# Tuning a nanobody against a Cytophagia glyoxalase-domain protein

The target is a glyoxalase/fosfomycin resistance/dioxygenase domain-containing protein from Cytophagia: MNNLVSIVEIPVTNNNRAVKFYESILDIEIQSIDMQGTEMGIFPSDGQSASVVLTKGEGYEPASSGVLVHLNGGEDLEPILKKVEQFGGEILLSKTLIDEENGYFALFLDSEGNRMGLHSKK

The starting binder is a nanobody (VHH) of 120 residues: QLQLVESGGGLVQPGGSLRLSCEASGFTFSDTSMGWYRQAPGKQRELVAYINLGVLTAYADSVKGRFTISRDNAKNTVYLQMNSLRPEDTAIYYCAKFSTGGKEITADYWGKGTPVTVSS

The two are predicted to dock like this:
Amino acid sequence: MNNLVSIVEIPVTNNNRAVKFYESILDIEIQSIDMQGTEMGIFPSDGQSASVVLTKGEGYEPASSGVLVHLNGGEDLEPILKKVEQFGGEILLSKTLIDEENGYFALFLDSEGNRMGLHSKK
Amino acid sequence: QLQLVESGGGLVQPGGSLRLSCEASGFTFSDTSMGWYRQAPGKQRELVAYINLGVLTAYADSVKGRFTISRDNAKNTVYLQMNSLRPEDTAIYYCAKFSTGGKEITADYWGKGTPVTVSS
């Protein structure tokens, strides 16, 4: 089995703010659900890839250190990265070459203070 | 024609268990998020369990740890395993399918429901 990540939960303190942030930088639609005080923002899914979800609730504390998730930056991560500060995030590392074979990465803080990565081939 | 048919409800003592089933037809089940709502007498219908296309599940705090939602795409069926039942779980339980668009996940169809009574 090569698909080891099933679910990624991104902790948030303000669900509406986080939904707006990720929808805006990634140009996607995130659907919200409230399960009696646990709020979730669910990223689009194809049923085969890992599910990505924004979760507000007890035990979900944003962090700027620890486990680092690199979101798929598409063909080129730069357009996504350039929106980060506009929507309340912070660029930590601008677009950086890994090597010709592995492409590029960048690091940012999201609107909630989580440290996140972006990866693209070009 | 779209159908959701719930089964498995009944009368059970506090602390007992029931497994609800919901057979779906008339839509592409594997592409559809599903859930269970319940409605107690005199109360509004509330969402108690949600499952996406894959393995992501979510539960109302009142049932977390006691209820488990699951799905079998080969059988077009969603399940709700209910353990450690309490009198306050007494309600009509409805299987629901969710819309694929919009900002909020909302049920756009649900079945006729299956009653569950938890009574000593």

At the outset, the binder's CDR2 lies against a hydrophobic patch formed by target I7, I33, M35, M40, I42 and V53. CDR3 pairs with the backbone of the target strand at S32, and its K103 forms a salt bridge with E23 in a target helix. Framework residues meet target I33, M35 and Q36.

Nothing here is measured: all structures and effects on binding are computed. Numbering is sequential along each chain rather than by an antibody scheme, and residues belong to the binder unless assigned to the target. Each mutant is built on and compared with the working design, the best so far.

## Position 50 and the CDR3 strand pairing

Y50S, V55I and E104S on the binder: predicted binding is down against the starting design. Y50 in CDR2 covers target I33 and I42, V55 meets target S6 and I7, and E104 only grazes the site. The mutant cannot be placed reliably, but serine is plausibly too small and polar to cover the isoleucines.

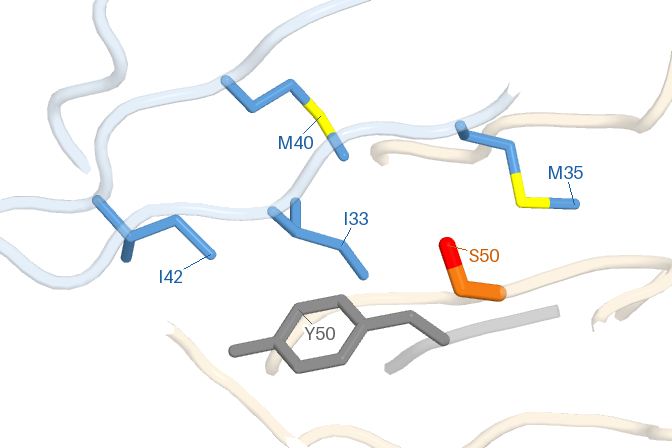
Y50S beside target I33, M35, M40 and I42, with the old side chain gray, the new one orange and target residues blue. Here and below, any dashes link polar atoms that lie close in one sampled model; the text goes by what most predictions agree on, which may be fewer bonds.

The way I see it, Y50K with G102A and I105V is a large predicted loss for binding. G102 hydrogen-bonds through its backbone to target E29 and Q31, and I105 rests on target Q31 and I33. The new pose is uncertain, though a charge at position 50 probably suits the hydrophobic patch poorly.

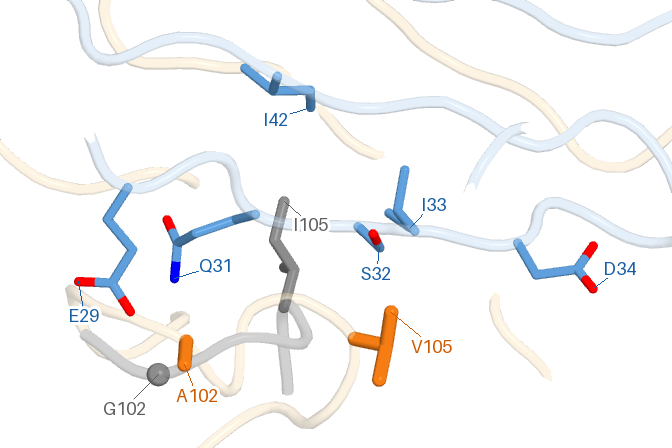
I105V and G102A, laid onto the earlier pose, near target E29, Q31, S32 and I33.

If we introduce T100Y, E104T and I105N, we can expect roughly steady binding. Y100 spreads over target E29 to Q31, F43 and P44, T104 lies along target S32 to D34, and N105 hydrogen-bonds to the backbone of target D34. However, K103 loses its salt bridge and strand pairing, which may cancel these gains. The starting design stays.

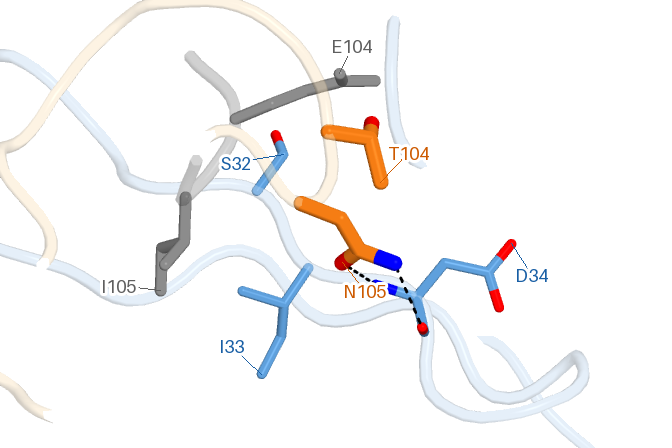
I105N and E104T beside target S32, I33 and D34, with the old binder laid onto the new pose.

## CDR2, the hydrophobic patch and the adjoining loop

The G54Y, T57A, A58L mutant is a stronger predicted binder and becomes the working design. Where glycine hardly reaches the target, Y54 lies against its loop residues D46 and G47. L58 contacts target M40 and I42 in place of alanine's M35 and M40, while position 57 has no steady partner. The added bulk probably fills the interface better, outweighing losses such as the hydrogen bond from N52 to target S51.

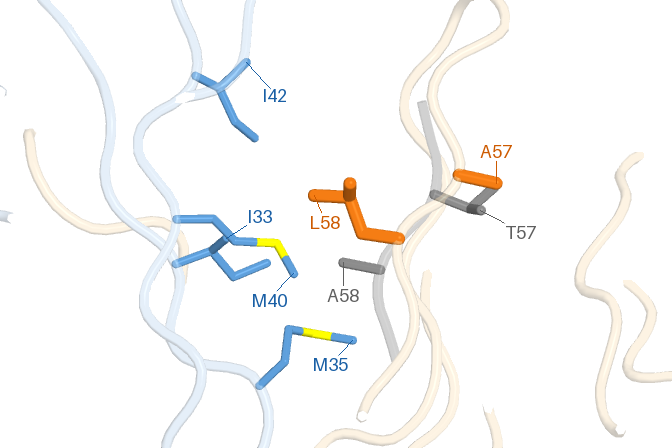
A58L and T57A with target I33, M35, M40 and I42.

It would seem that Y54N, A57T and I105A leave predicted affinity lower. N54 gives up target D46 and hydrogen-bonds to the backbone of target S49, while T57 merely brushes target I7. A105 keeps the partners of isoleucine, so the cost may be less buried surface at 54 and 105.

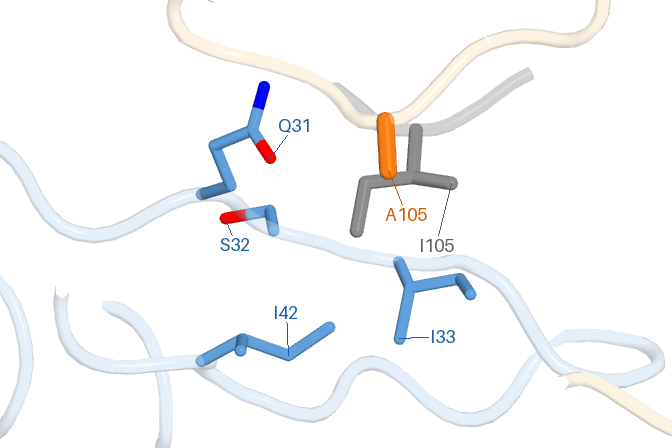
I105A with target Q31, S32, I33 and I42.

For Y50V, L58F and K103Y, the computed verdict is a greatly impaired binder. The mutations alter the packing against target I33, M40 and I42 and remove the charge facing target E23. No dependable pose emerges to show which change matters most.

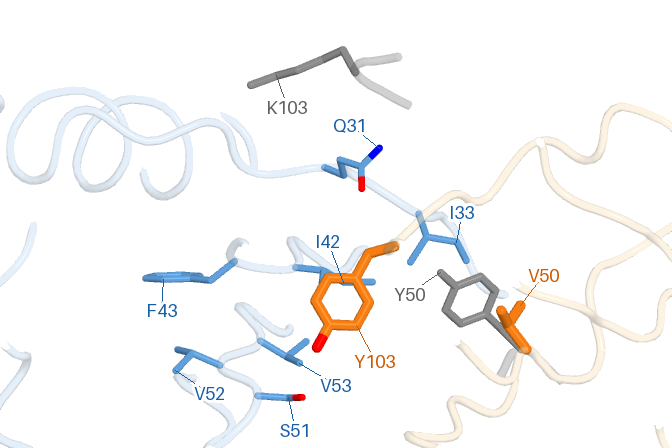
K103Y and Y50V, laid onto the earlier pose, with target residues including Q31, I33, I42 and F43.

Y54R, Y59W and G101Q bring predicted binding down against the working design. R54 keeps target G47 but loses D46, while positions 59 and 101 stay marginal. A flat ring may fit this target loop better than a flexible chain, even one opposite in charge to the aspartate.

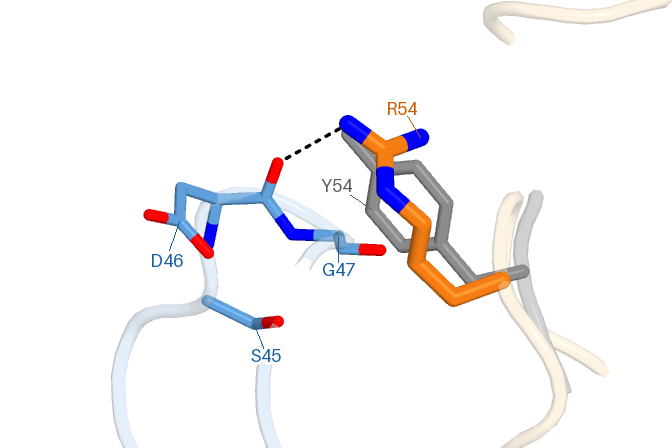
Y54R beside target S45, D46 and G47.

As I read it, L53S with L58A and K103G is a non-event for predicted binding, and is not carried forward. S53 skims target S45, A58 loses target I42, and G103 loses the salt bridge but pairs with the backbone of target I30 and S32. In possible compensation, Y50 regains target I42 and N52 regains its hydrogen bond to target S51.

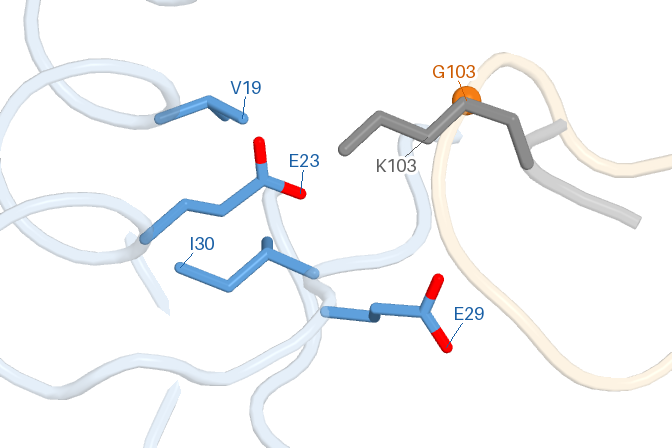
K103G with target V19, E23, E29 and I30.

## The CDR3 tip and position 56

If we introduce L56F, G101H and K103R, the prediction is looser binding. F56 keeps target I7, S51 and V53 but loses I42, and H101 finds no steady partner. R103 forms salt bridges with both target E23 and E29, while G102 loses its hydrogen bond to target Q31. The extra charge pairing apparently cannot offset a poorer fit elsewhere.

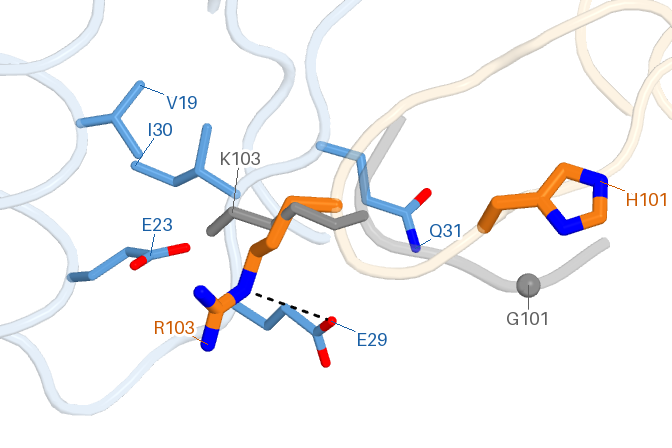
K103R and G101H near target E23, E29, I30 and Q31.

The L53K, G102N, E104K mutant is modelled as a stronger binder and becomes the working design. K53 has no stable contact, N102 keeps the backbone hydrogen bond to target Q31, and K104 only grazes target S32. Y54 gains target S45, while E46 loses its hydrogen bond to target Q36. These contacts explain little, though added positive charge may suit a site with several acidic residues.

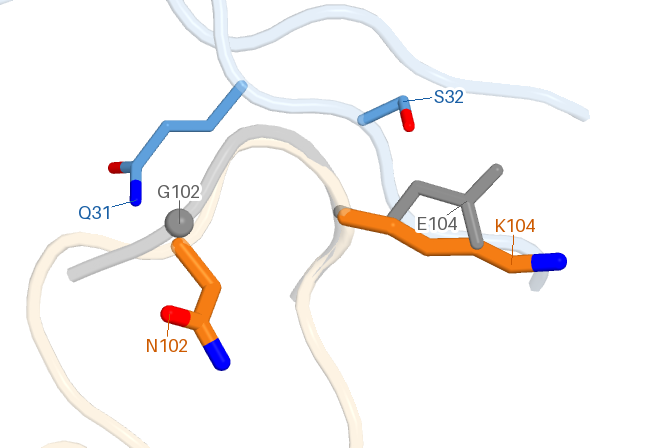
G102N and E104K beside target Q31 and S32.

It would seem that Y54S, L56W and K103F leave computed affinity far lower. The mutations remove the ring lying on target S45 to G47, enlarge the leucine seated in the hydrophobic patch, and take away the charged partner of target E23. Tryptophan may crowd the patch, but without a trustworthy pose this is conjecture.

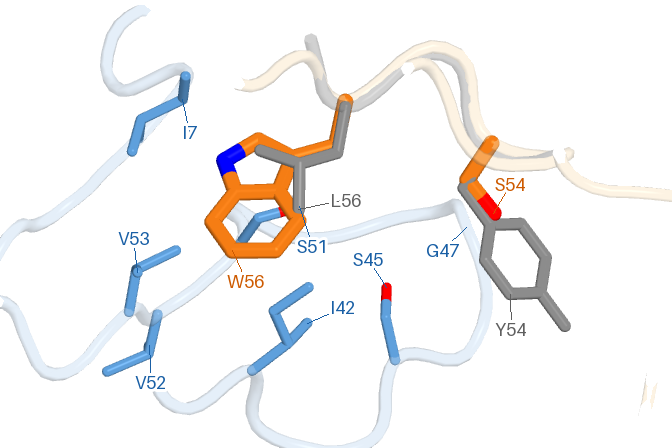
L56W and Y54S, laid onto the earlier pose, near target I7, I42, S45, G47 and V53.

For S33D in CDR1 and G101R in CDR3, the predicted verdict is an improved binder, and both are carried forward. Neither new side chain touches the target steadily. F98 gains target I33 and T100 gains target Q31, while hydrogen bonds to target I30, Q31 and Q36 are lost. The benefit may be indirect, perhaps through a resettling of CDR3.

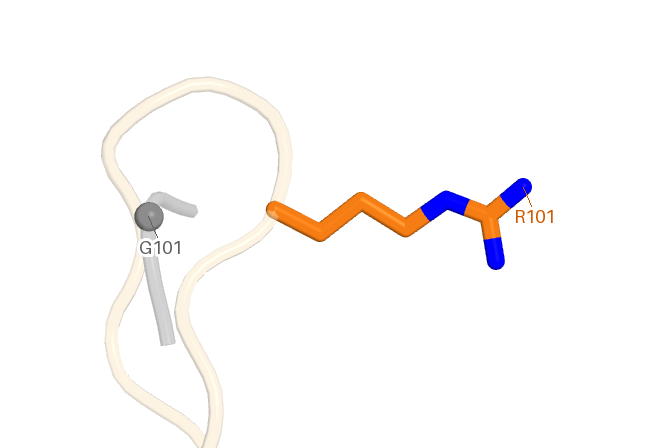
G101R, with the old binder laid onto the new pose and no target residue close enough to draw.

## Position 103 and the CDR2 face

L58A and K103G on this binder: predicted binding is far down against the working design. A58 gives up target I42 and V53 while gaining M35. G103 keeps its backbone pairing with target S32 but loses target E23 and E29. The same pair is tolerated alongside L53S in an earlier design, so its cost appears to depend on the surrounding sequence.

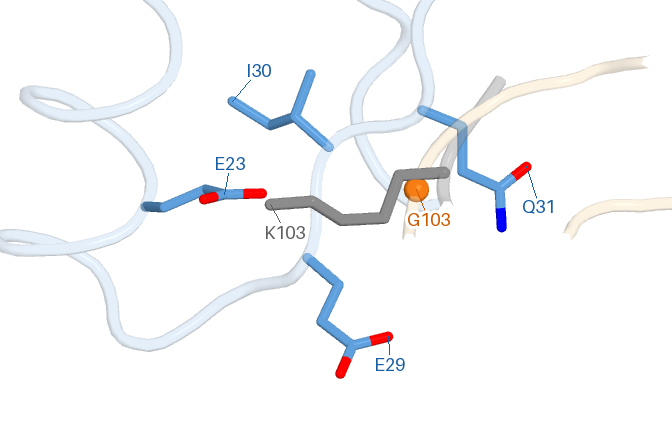
K103G with target E23, E29, I30 and Q31.

The way I see it, L56M with K103Y is a large loss for modelled binding. M56 no longer reaches target V53, and Y103 exchanges the salt bridge to target E23 for a hydrogen bond to target E29. Either the loss of leucine's branched shape or the loss of charge could be responsible.

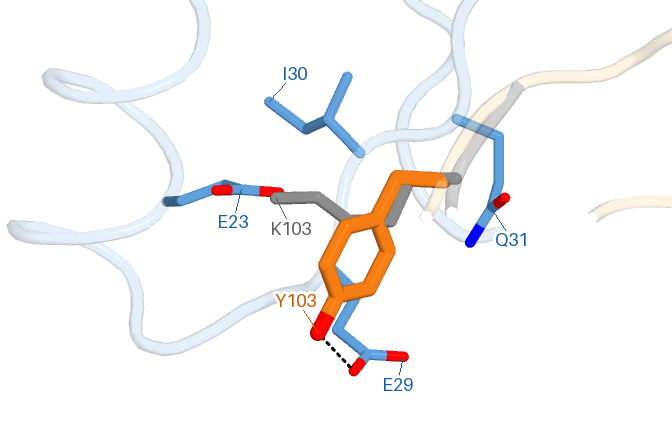
K103Y with target E23, E29, I30 and Q31.

If we introduce Y50I, Y54T and F98Y, we can expect much looser binding. I50 keeps target I33 and adds M35, but T54 holds only S45 of the target loop, and Y98 nearly leaves target I33. L58 also loses target I42, suggesting poorer packing at several places.

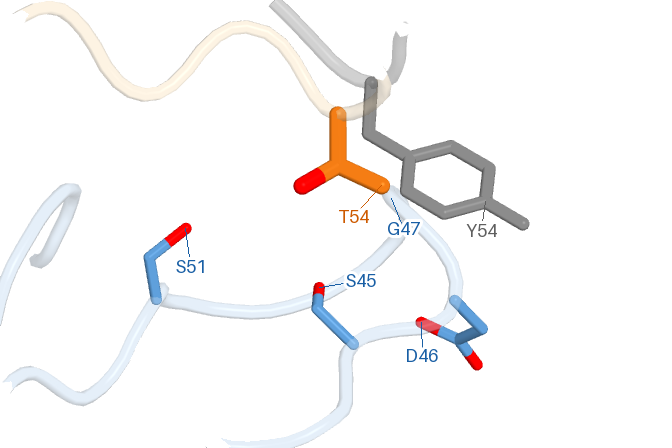
Y54T beside target S45, D46, G47 and S51.

The Y54H, Y59R, K103V mutant is predicted to be a far weaker binder than the working design. H54 retains only target G47, and R59 remains peripheral. V103 keeps target E29 and the strand pairing but cannot form a salt bridge. Reduced loop coverage and the missing charge pair are both plausible causes.

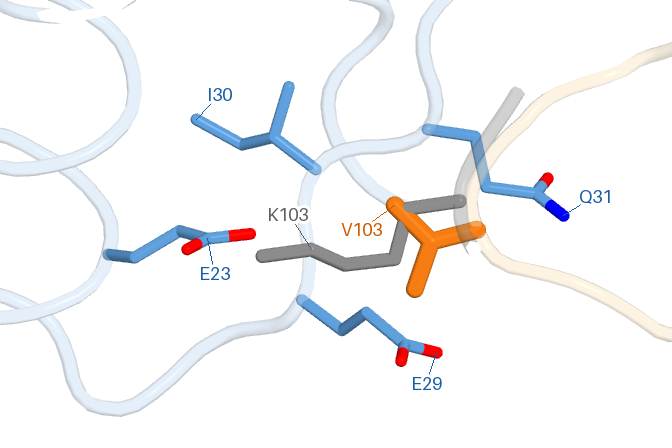
K103V with target E23, E29, I30 and Q31.

## The whole interface

The best design carries S33D, L53K, G54Y, T57A, A58L, G101R, G102N and E104K. It is predicted to bind far better than the start, with moderate confidence in its modelled interface.

Its sequence is: QLQLVESGGGLVQPGGSLRLSCEASGFTFSDTDMGWYRQAPGKQRELVAYINKYVLALYADSVKGRFTISRDNAKNTVYLQMNSLRPEDTAIYYCAKFSTRNKKITADYWGKGTPVTVSS

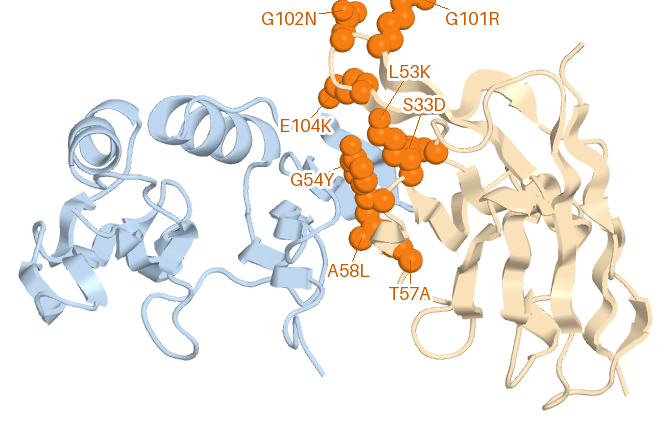
The final complex, with the target pale blue, the binder pale orange and side chains that differ from the start as orange spheres.

The predictions favor a CDR2 that covers the hydrophobic patch: tyrosine at 50 on target I33, and leucines at 56 and 58 over target I7, M40, I42 and V53. They also favor tyrosine at 54, across the target loop from S45 to G47. Framework L47 and A60 extend the packing to target M35 and Q36.

In CDR3, they favor hydrophobic F98 and I105 against target I33, backbone pairing from 103 and 105 to target S32, and lysine at 103 facing target E23. Positive residues at the peripheral positions 53, 101 and 104 accompany gains, though contacts do not establish why.

The predictions argue against replacing the tyrosines at 50 and 54, putting an aromatic residue or methionine at 56, and, in most settings, removing the charge at 103. Because every mutant combines mutations, each single-position preference remains an inference.